Substitutions in a nanobody against dynein light chain roadblock

The target was the eukaryotic dynein light chain roadblock, possibly a single domain of it: MAEVEERIARIKNHKGVKGLLIVDENGKFLRSTMSSSGNDTAPKQYAQKVTELAKKARSVVRDIDPLNDLTFFRVRSKRQEIMVAPDKNLFLIVIQQPQEDNE

The starting nanobody, numbered sequentially along its chain, was: QVQLVESGGALVQPGGSLRLSCAASGFTYKIVLVRWYRQAPGKEREWVAGMIVIGGDTSYEDSVKGRFTISRDDARNTVYLQMNSLKPEDTAVYYCNVLSIDEYWGQGTQVTVSS

Predicted complex (target, then binder):
Amino acid sequence: MAEVEERIARIKNHKGVKGLLIVDENGKFLRSTMSSSGNDTAPKQYAQKVTELAKKARSVVRDIDPLNDLTFFRVRSKRQEIMVAPDKNLFLIVIQQPQEDNE
Amino acid sequence: QVQLVESGGALVQPGGSLRLSCAASGFTYKIVLVRWYRQAPGKEREWVAGMIVIGGDTSYEDSVKGRFTISRDDARNTVYLQMNSLKPEDTAVYYCNVLSIDEYWGQGTQVTVSS
Repeated sequence: MAEVEERIARIKNHKGVKGLLIVDENGKFLRSTMSSSGNDTAPKQYAQKVTELAKKARSVVRDIDPLNDLTFFRVRSKRQEIMVAPDKNLFLIVIQQPQEDNE
Repeated sequence: QVQLVESGGALVQPGGSLRLSCAASGFTYKIVLVRWYRQAPGKEREWVAGMIVIGGDTSYEDSVKGRFTISRDDARNTVYLQMNSLKPEDTAVYYCNVLSIDEYWGQGTQVTVSS
């Protein structure tokens, strides 16, 4: 099982994707796929922090309009971009590198 | 329960067009990534195109950029690869790959570009 998952992780992902995380509402980790390049942060730290952010974003949307709900948000920083979508009881999280013009 | 069914592979002349389809069913959770890979005889499987479904971002391997377009029909839960200006070098078995809570592969569809 571990060897099969490692071989799958070696298959080239979408260009620029550093990782994918699937977490529950408590930040409990259900799936992680991390790119071999450039990510030194433990997946659990991402899960915990991004879940906190996602819950807050959902609360803001619902507080402004109780008939509305969060569907998607993106956070862009100097070294990475984090995309988040709620799905039922889960948050789907994609971490990717920003596009570089030099290439 | 999860099924990926690819279709649309055919024999076409150079310069022609094909549209590949990958019908996805049985998923409990949203699809996060959709990707197309191809494998020519005697070569390793290579990434061709991808889409981050939740954000809509697309990306392409350099040799197909401008000729191929990945898209998705949410209502039919189907992923497409529109292939234009086909070249003999595009001859391969094309595989659909979908990532949700787990990763899934289709069985492949043969594309042959030949006079």

All structures and outcomes here came from computer prediction, and none from an assay.

The first candidate carried Y29A and G55D, and we expected far weaker binding than for the template, the best design so far. In CDR1, Tyr29 had packed against target Asp87, Lys88 and Leu90; in CDR2, Gly55 had grazed target Phe72, Arg74 and Met83. No reliable pose emerged, so neither the lost ring nor the new charge could be blamed alone.

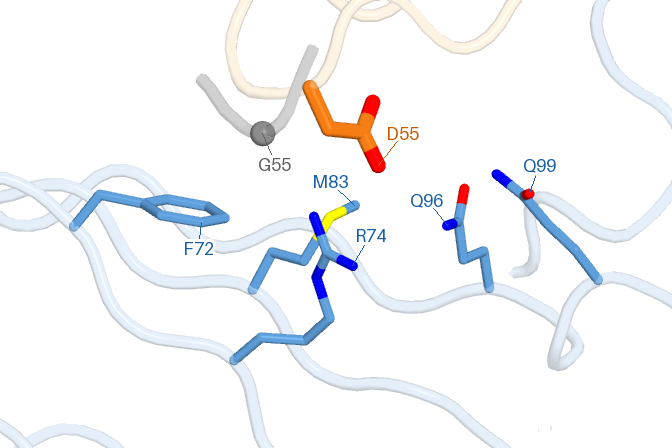
G55D beside target Phe72, Arg74 and Met83, with the old side chain gray, the new orange and target residues blue. In every panel, a dashed line is a polar contact in that particular model; the text follows the consensus of the predictions, so the two can differ.

With G55A and D102R, predicted engagement with the target intensified. Ala55 packed against target Phe72 and Met83, while CDR3 gave up the salt bridge from Asp102 to target Arg31. A methyl group on a nonpolar patch was a plausible source of the gain, although the substitutions were not separated. Both entered the template.

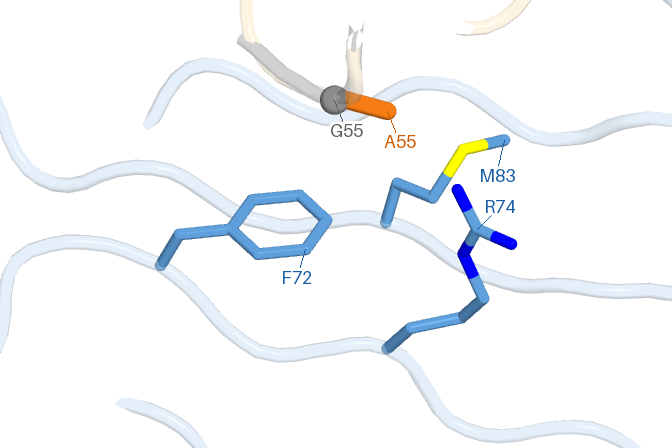
G55A with target Phe72, Arg74 and Met83.

Together, G50A and I54H seemed in the model to strongly disfavor complex formation, and were dropped. In CDR2, Gly50 had lightly touched target His14, and Ile54 had rested on target Phe72, Ala85 and Leu92. A polar imidazole may have suited that greasy surface poorly, but no trustworthy pose was available to show it.

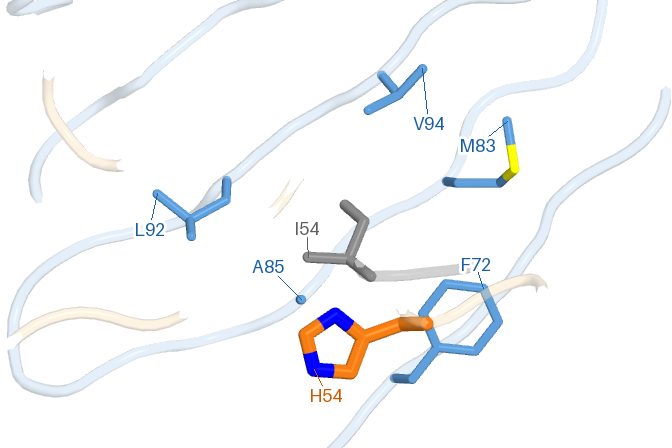
I54H with target Phe72, Ala85 and Leu92.

When the binder took T28K and S59Y, its complex was predicted to form as readily as before. Residue 28 in CDR1 kept its hydrogen bond to target Lys88, made through the binder's backbone. In CDR2, Tyr59 exchanged serine's hydrogen bond to target His14 for packing there and a bond to target Gln96. The new contacts brought no net advantage, and the template stood.

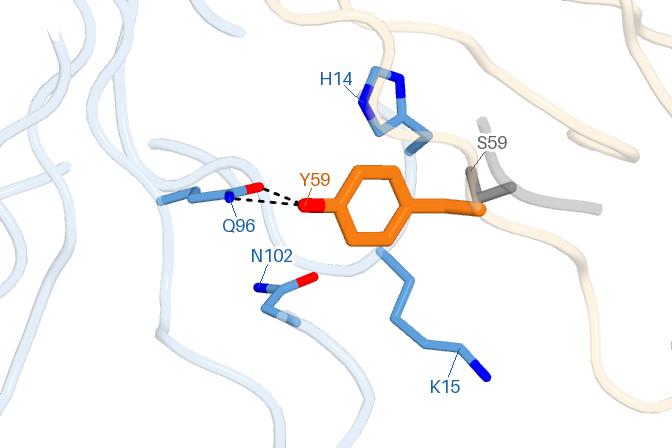
S59Y with target His14 and Gln96.

Computationally, the binder carrying Y29H and V32I bound more favorably than the template and replaced it. Tyr29 had contacted target Lys88, Asn89 and Leu90, whereas His29 packed against and hydrogen-bonded to target Asp87. Also in CDR1, Val32 had touched target Leu92, and the longer Ile32 reached target Leu20 and Ile22 as well. Either the polar pairing or the fuller hydrophobic packing could have helped.

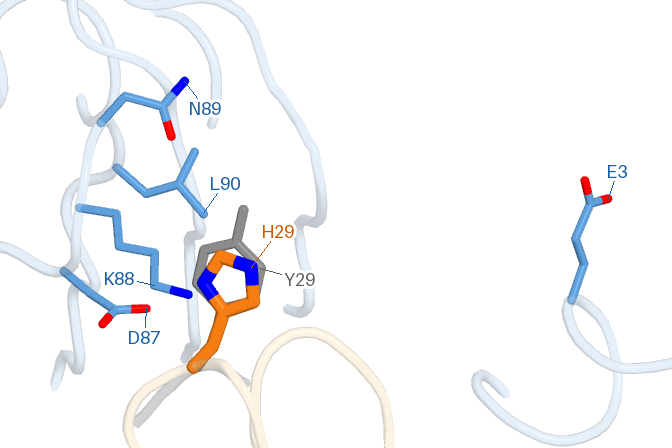
Y29H with target Asp87, Lys88, Asn89 and Leu90.

The next substitution was L99I, and the predicted outcome was an improvement, so it was kept. This CDR3 side chain moved from target Leu20 to target Ile8. Meanwhile, binder Arg35 gained a hydrogen bond to target His14 and binder Ser59 lost its own. Branching nearer the backbone may have repositioned the loop, though the contacts did not establish a cause.

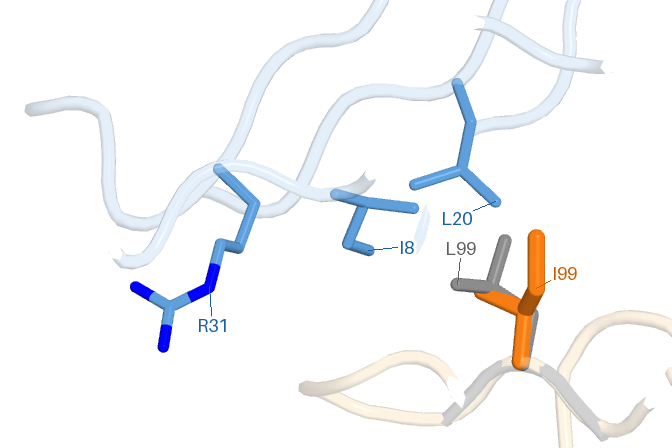
L99I with target Ile8 and Leu20.

For T28E, we expected binding on par with the template, which stayed in place. The backbone hydrogen bond to target Lys88 persisted, and the glutamate formed no salt bridge. A main-chain contact can be largely indifferent to the side chain, which probably explained the tolerance of either charge here.

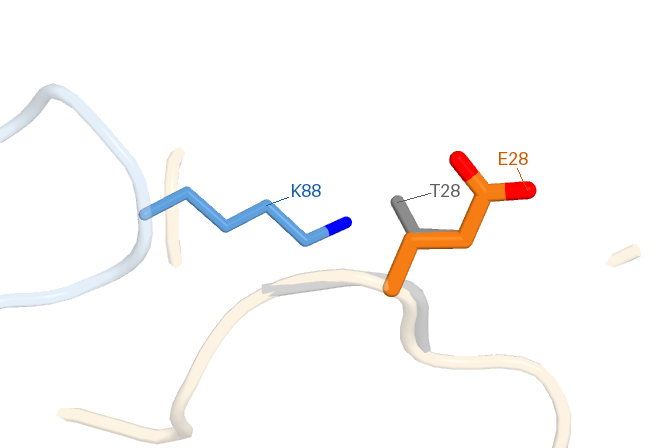
T28E with target Lys88.

With S59A, modelled engagement remained steady, and the substitution was not adopted. Ser59 by now only brushed target His14 and Lys15, and alanine brushed just Lys15. The hydroxyl apparently contributed little.

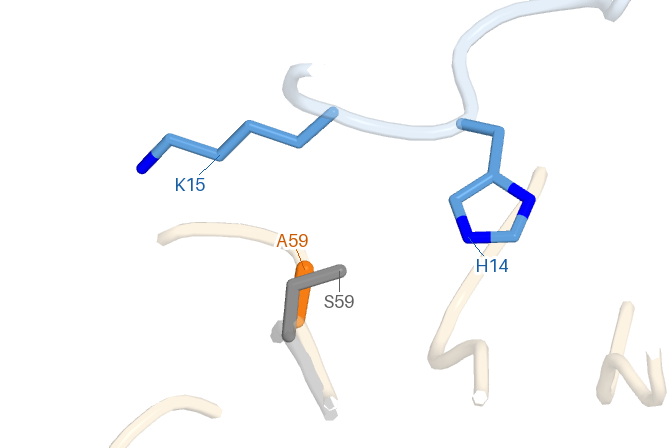
S59A with target His14 and Lys15.

The pair I32N and L33F appeared to make complex formation far less favorable in the prediction, and was discarded. Ile32 had lain against target Leu20, Ile22 and Leu92, and Leu33 against target His14 and Leu20. No dependable pose resulted. Burying an amide among leucines is costly and phenylalanine needs extra room, so either substitution might have been responsible.

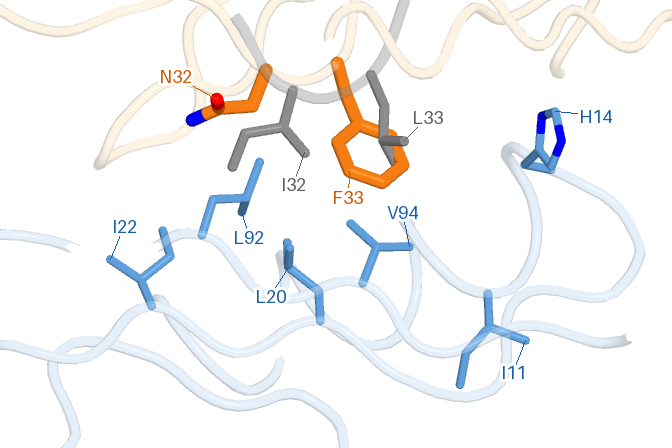
I32N and L33F with target His14, Leu20, Ile22 and Leu92.

Given A55E, the complex was predicted to form far less readily, so alanine stayed. Glu55 still touched target Phe72 and gained a salt bridge to target Arg74, but lost target Met83. The pose shifted, drawing binder Ile32 off target Leu20 and Ile22. The long, charged side chain probably could not fit without displacing hydrophobic packing worth more than the ion pair.

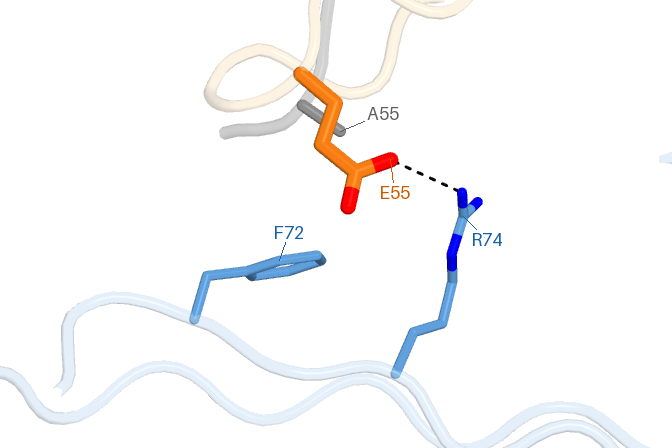
A55E with target Phe72 and Arg74, the old binder laid onto the new pose.

In the computation, the G50R candidate bound less favorably than the template and was set aside. Where glycine had scarcely met target His14, arginine hydrogen-bonded to the backbone of target Lys15 and packed on target Val17. However, binder Ile52 lost Val17, binder Leu33 lost His14, and binder Trp47 lost target Asn13. The large residue seemed to win its contacts at its neighbors' expense.

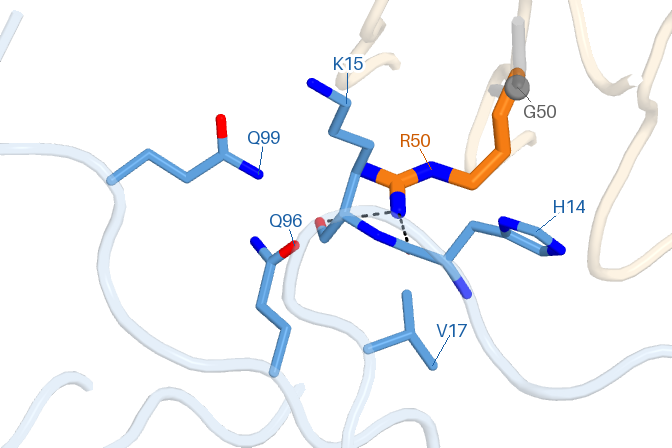
G50R with target His14, Lys15 and Val17.

Next came I32Y, and the predicted result was a steep decline, so isoleucine was retained. Tyrosine kept target Ile22 and Leu92 and hydrogen-bonded to target Asp87, but lost target Leu20. Binder Leu33 also left target His14, and binder Arg35 lost its hydrogen bond there. The ring was probably too bulky for a site that had accommodated valine and isoleucine.

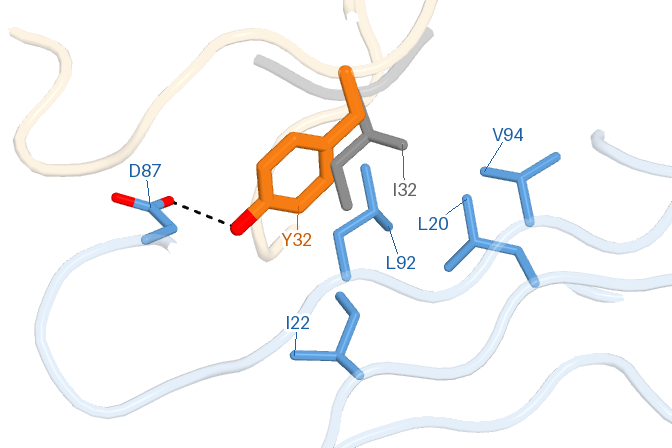
I32Y with target Leu20, Ile22, Asp87 and Leu92.

For T28S with I99V, expected binding matched that of the unchanged template. Ser28 preserved the backbone bond to target Lys88. The shorter Val99 left target Ile8 and barely reached target Leu20, while binder Tyr37 and Trp105 gained contact with target Arg10. The Ile8 contact therefore looked dispensable.

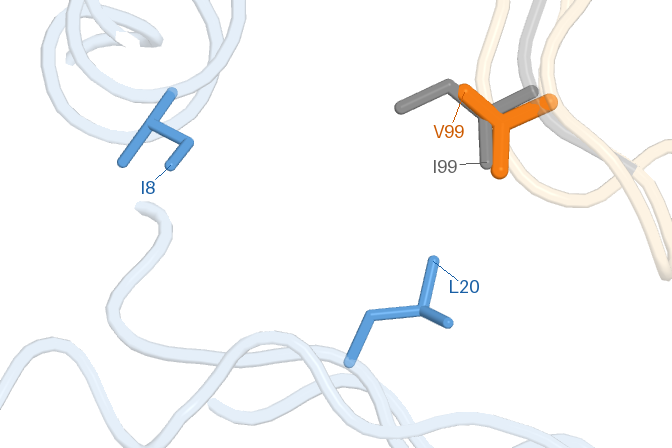
I99V with target Ile8 and Leu20.

With R102W, predicted engagement held level, and the template was retained. Arg102 had sat near the like charge of target Arg31, whereas tryptophan packed against target Arg7. Removing the apparent repulsion gave no benefit, suggesting that this position carried little weight.

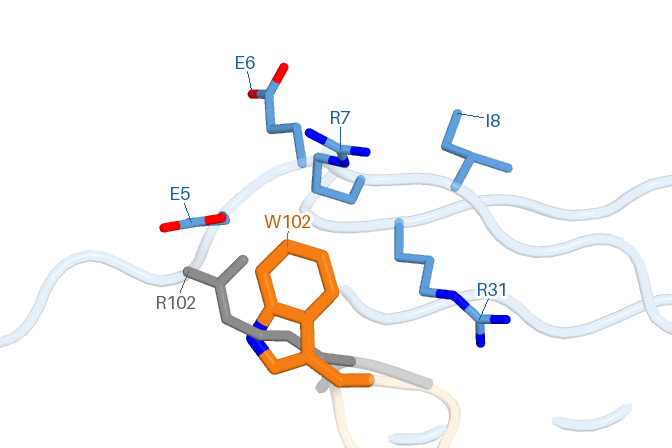
R102W with target Arg7 and Arg31.

Relative to the template, A55S seemed to disfavor the modelled complex and was not kept. Alanine had packed against target Phe72 and Met83, while serine only skimmed target Arg74 and Met83. Because serine is also small, the loss suggested that polarity mattered here as well as size.

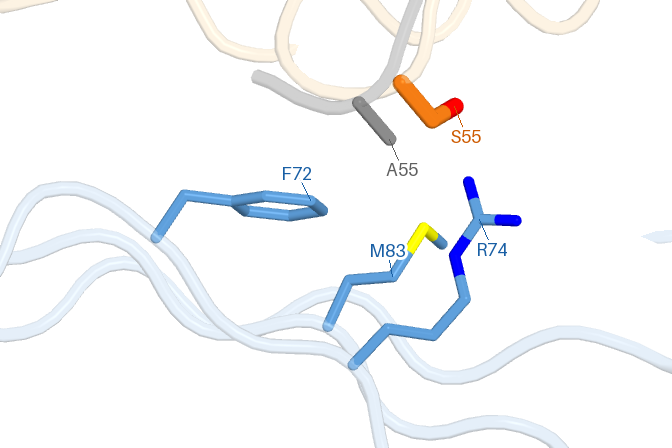
A55S with target Phe72, Arg74 and Met83.

After I99H, the complex was predicted to form about as readily, leaving the template as it was. His99 packed on target Leu20 instead of Ile8, and binder Arg35 lost its hydrogen bond to target His14. Since leucine had also touched Leu20 yet fared worse than isoleucine, the contacts did not explain the preferences at this position.

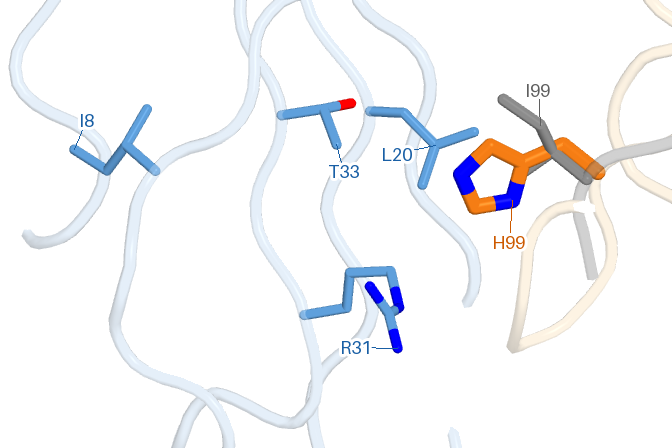
I99H with target Ile8 and Leu20.

Computationally, the binder carrying R35P and I52Y bound far less favorably, and neither was adopted. Arg35 in CDR1 had packed against and hydrogen-bonded to target His14, which proline hardly touched. Tyr52 retained isoleucine's contacts with target Val17, Met83, Val94 and Gln96 and added a hydrogen bond to Gln96, but binder Leu33 lost His14 and target Leu20. Proline may have distorted the strand, or tyrosine may have crowded the interface.

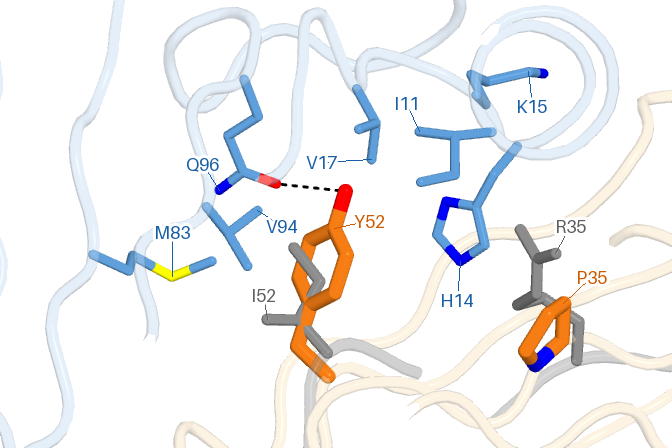
R35P and I52Y with target His14, Val17, Met83, Val94 and Gln96.

The substitutions I54P and I99L gave a large predicted decline and were rejected. Pro54 kept target Phe72 but lost target Met83 and Ala85, and Leu99 met target Val94 instead of Ile8. The pose shifted, again taking binder Ile32 off target Leu20 and Ile22. Proline may have reshaped CDR2, but leucine at 99 had already been less favorable, so both could have contributed.

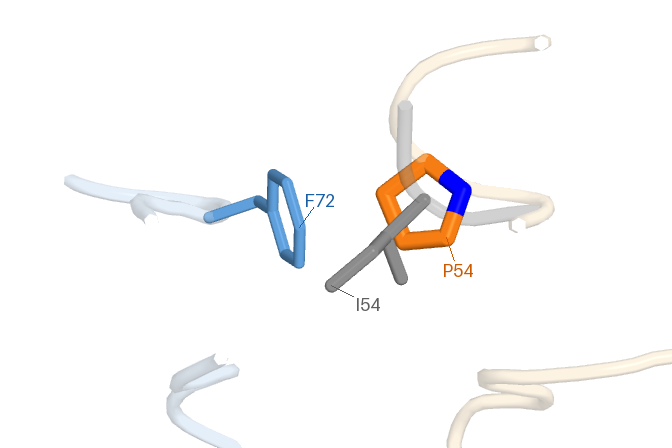
I54P with target Phe72, the old binder laid onto the new pose.

The best design combined Y29H, V32I, G55A, L99I and D102R, and was predicted to bind far better than the start, with a confidently modelled interface: QVQLVESGGALVQPGGSLRLSCAASGFTHKIILVRWYRQAPGKEREWVAGMIVIAGDTSYEDSVKGRFTISRDDARNTVYLQMNSLKPEDTAVYYCNVISIREYWGQGTQVTVSS

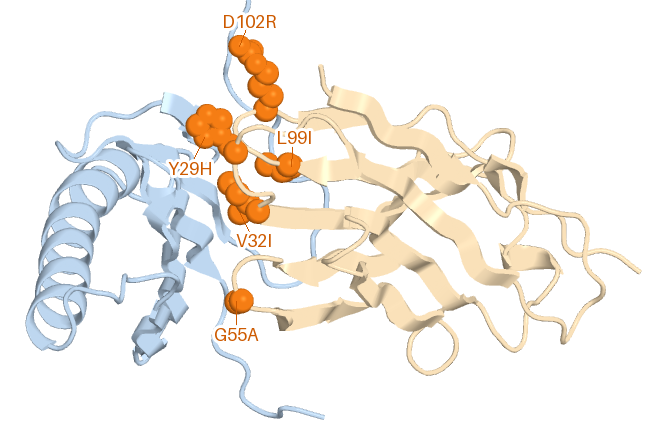
The final complex, with the target pale blue, the binder pale orange and side chains differing from the start as orange spheres.

The predictions favored compact nonpolar side chains against the target's hydrophobic strands: isoleucine at binder position 32 on target Leu20, Ile22 and Leu92, and alanine at 55 on target Phe72 and Met83. Binder Leu33, Ile52 and Ile54 completed this packing, and candidates replacing them fared badly, though always alongside another substitution. Around it, the best design paired binder His29 and Lys30 with target Asp87, binder Arg35 with target His14, and binder Asp57 with target Arg74.

Binder positions 28, 59 and 102 looked permissive, and 99 accepted isoleucine, valine or histidine. The predictions argued against polar or charged residues at 55, an aromatic ring at 32, arginine in place of Gly50 and, less certainly, proline at 35 or 54. A new hydrogen bond or salt bridge was not favored when it came at the cost of existing hydrophobic packing.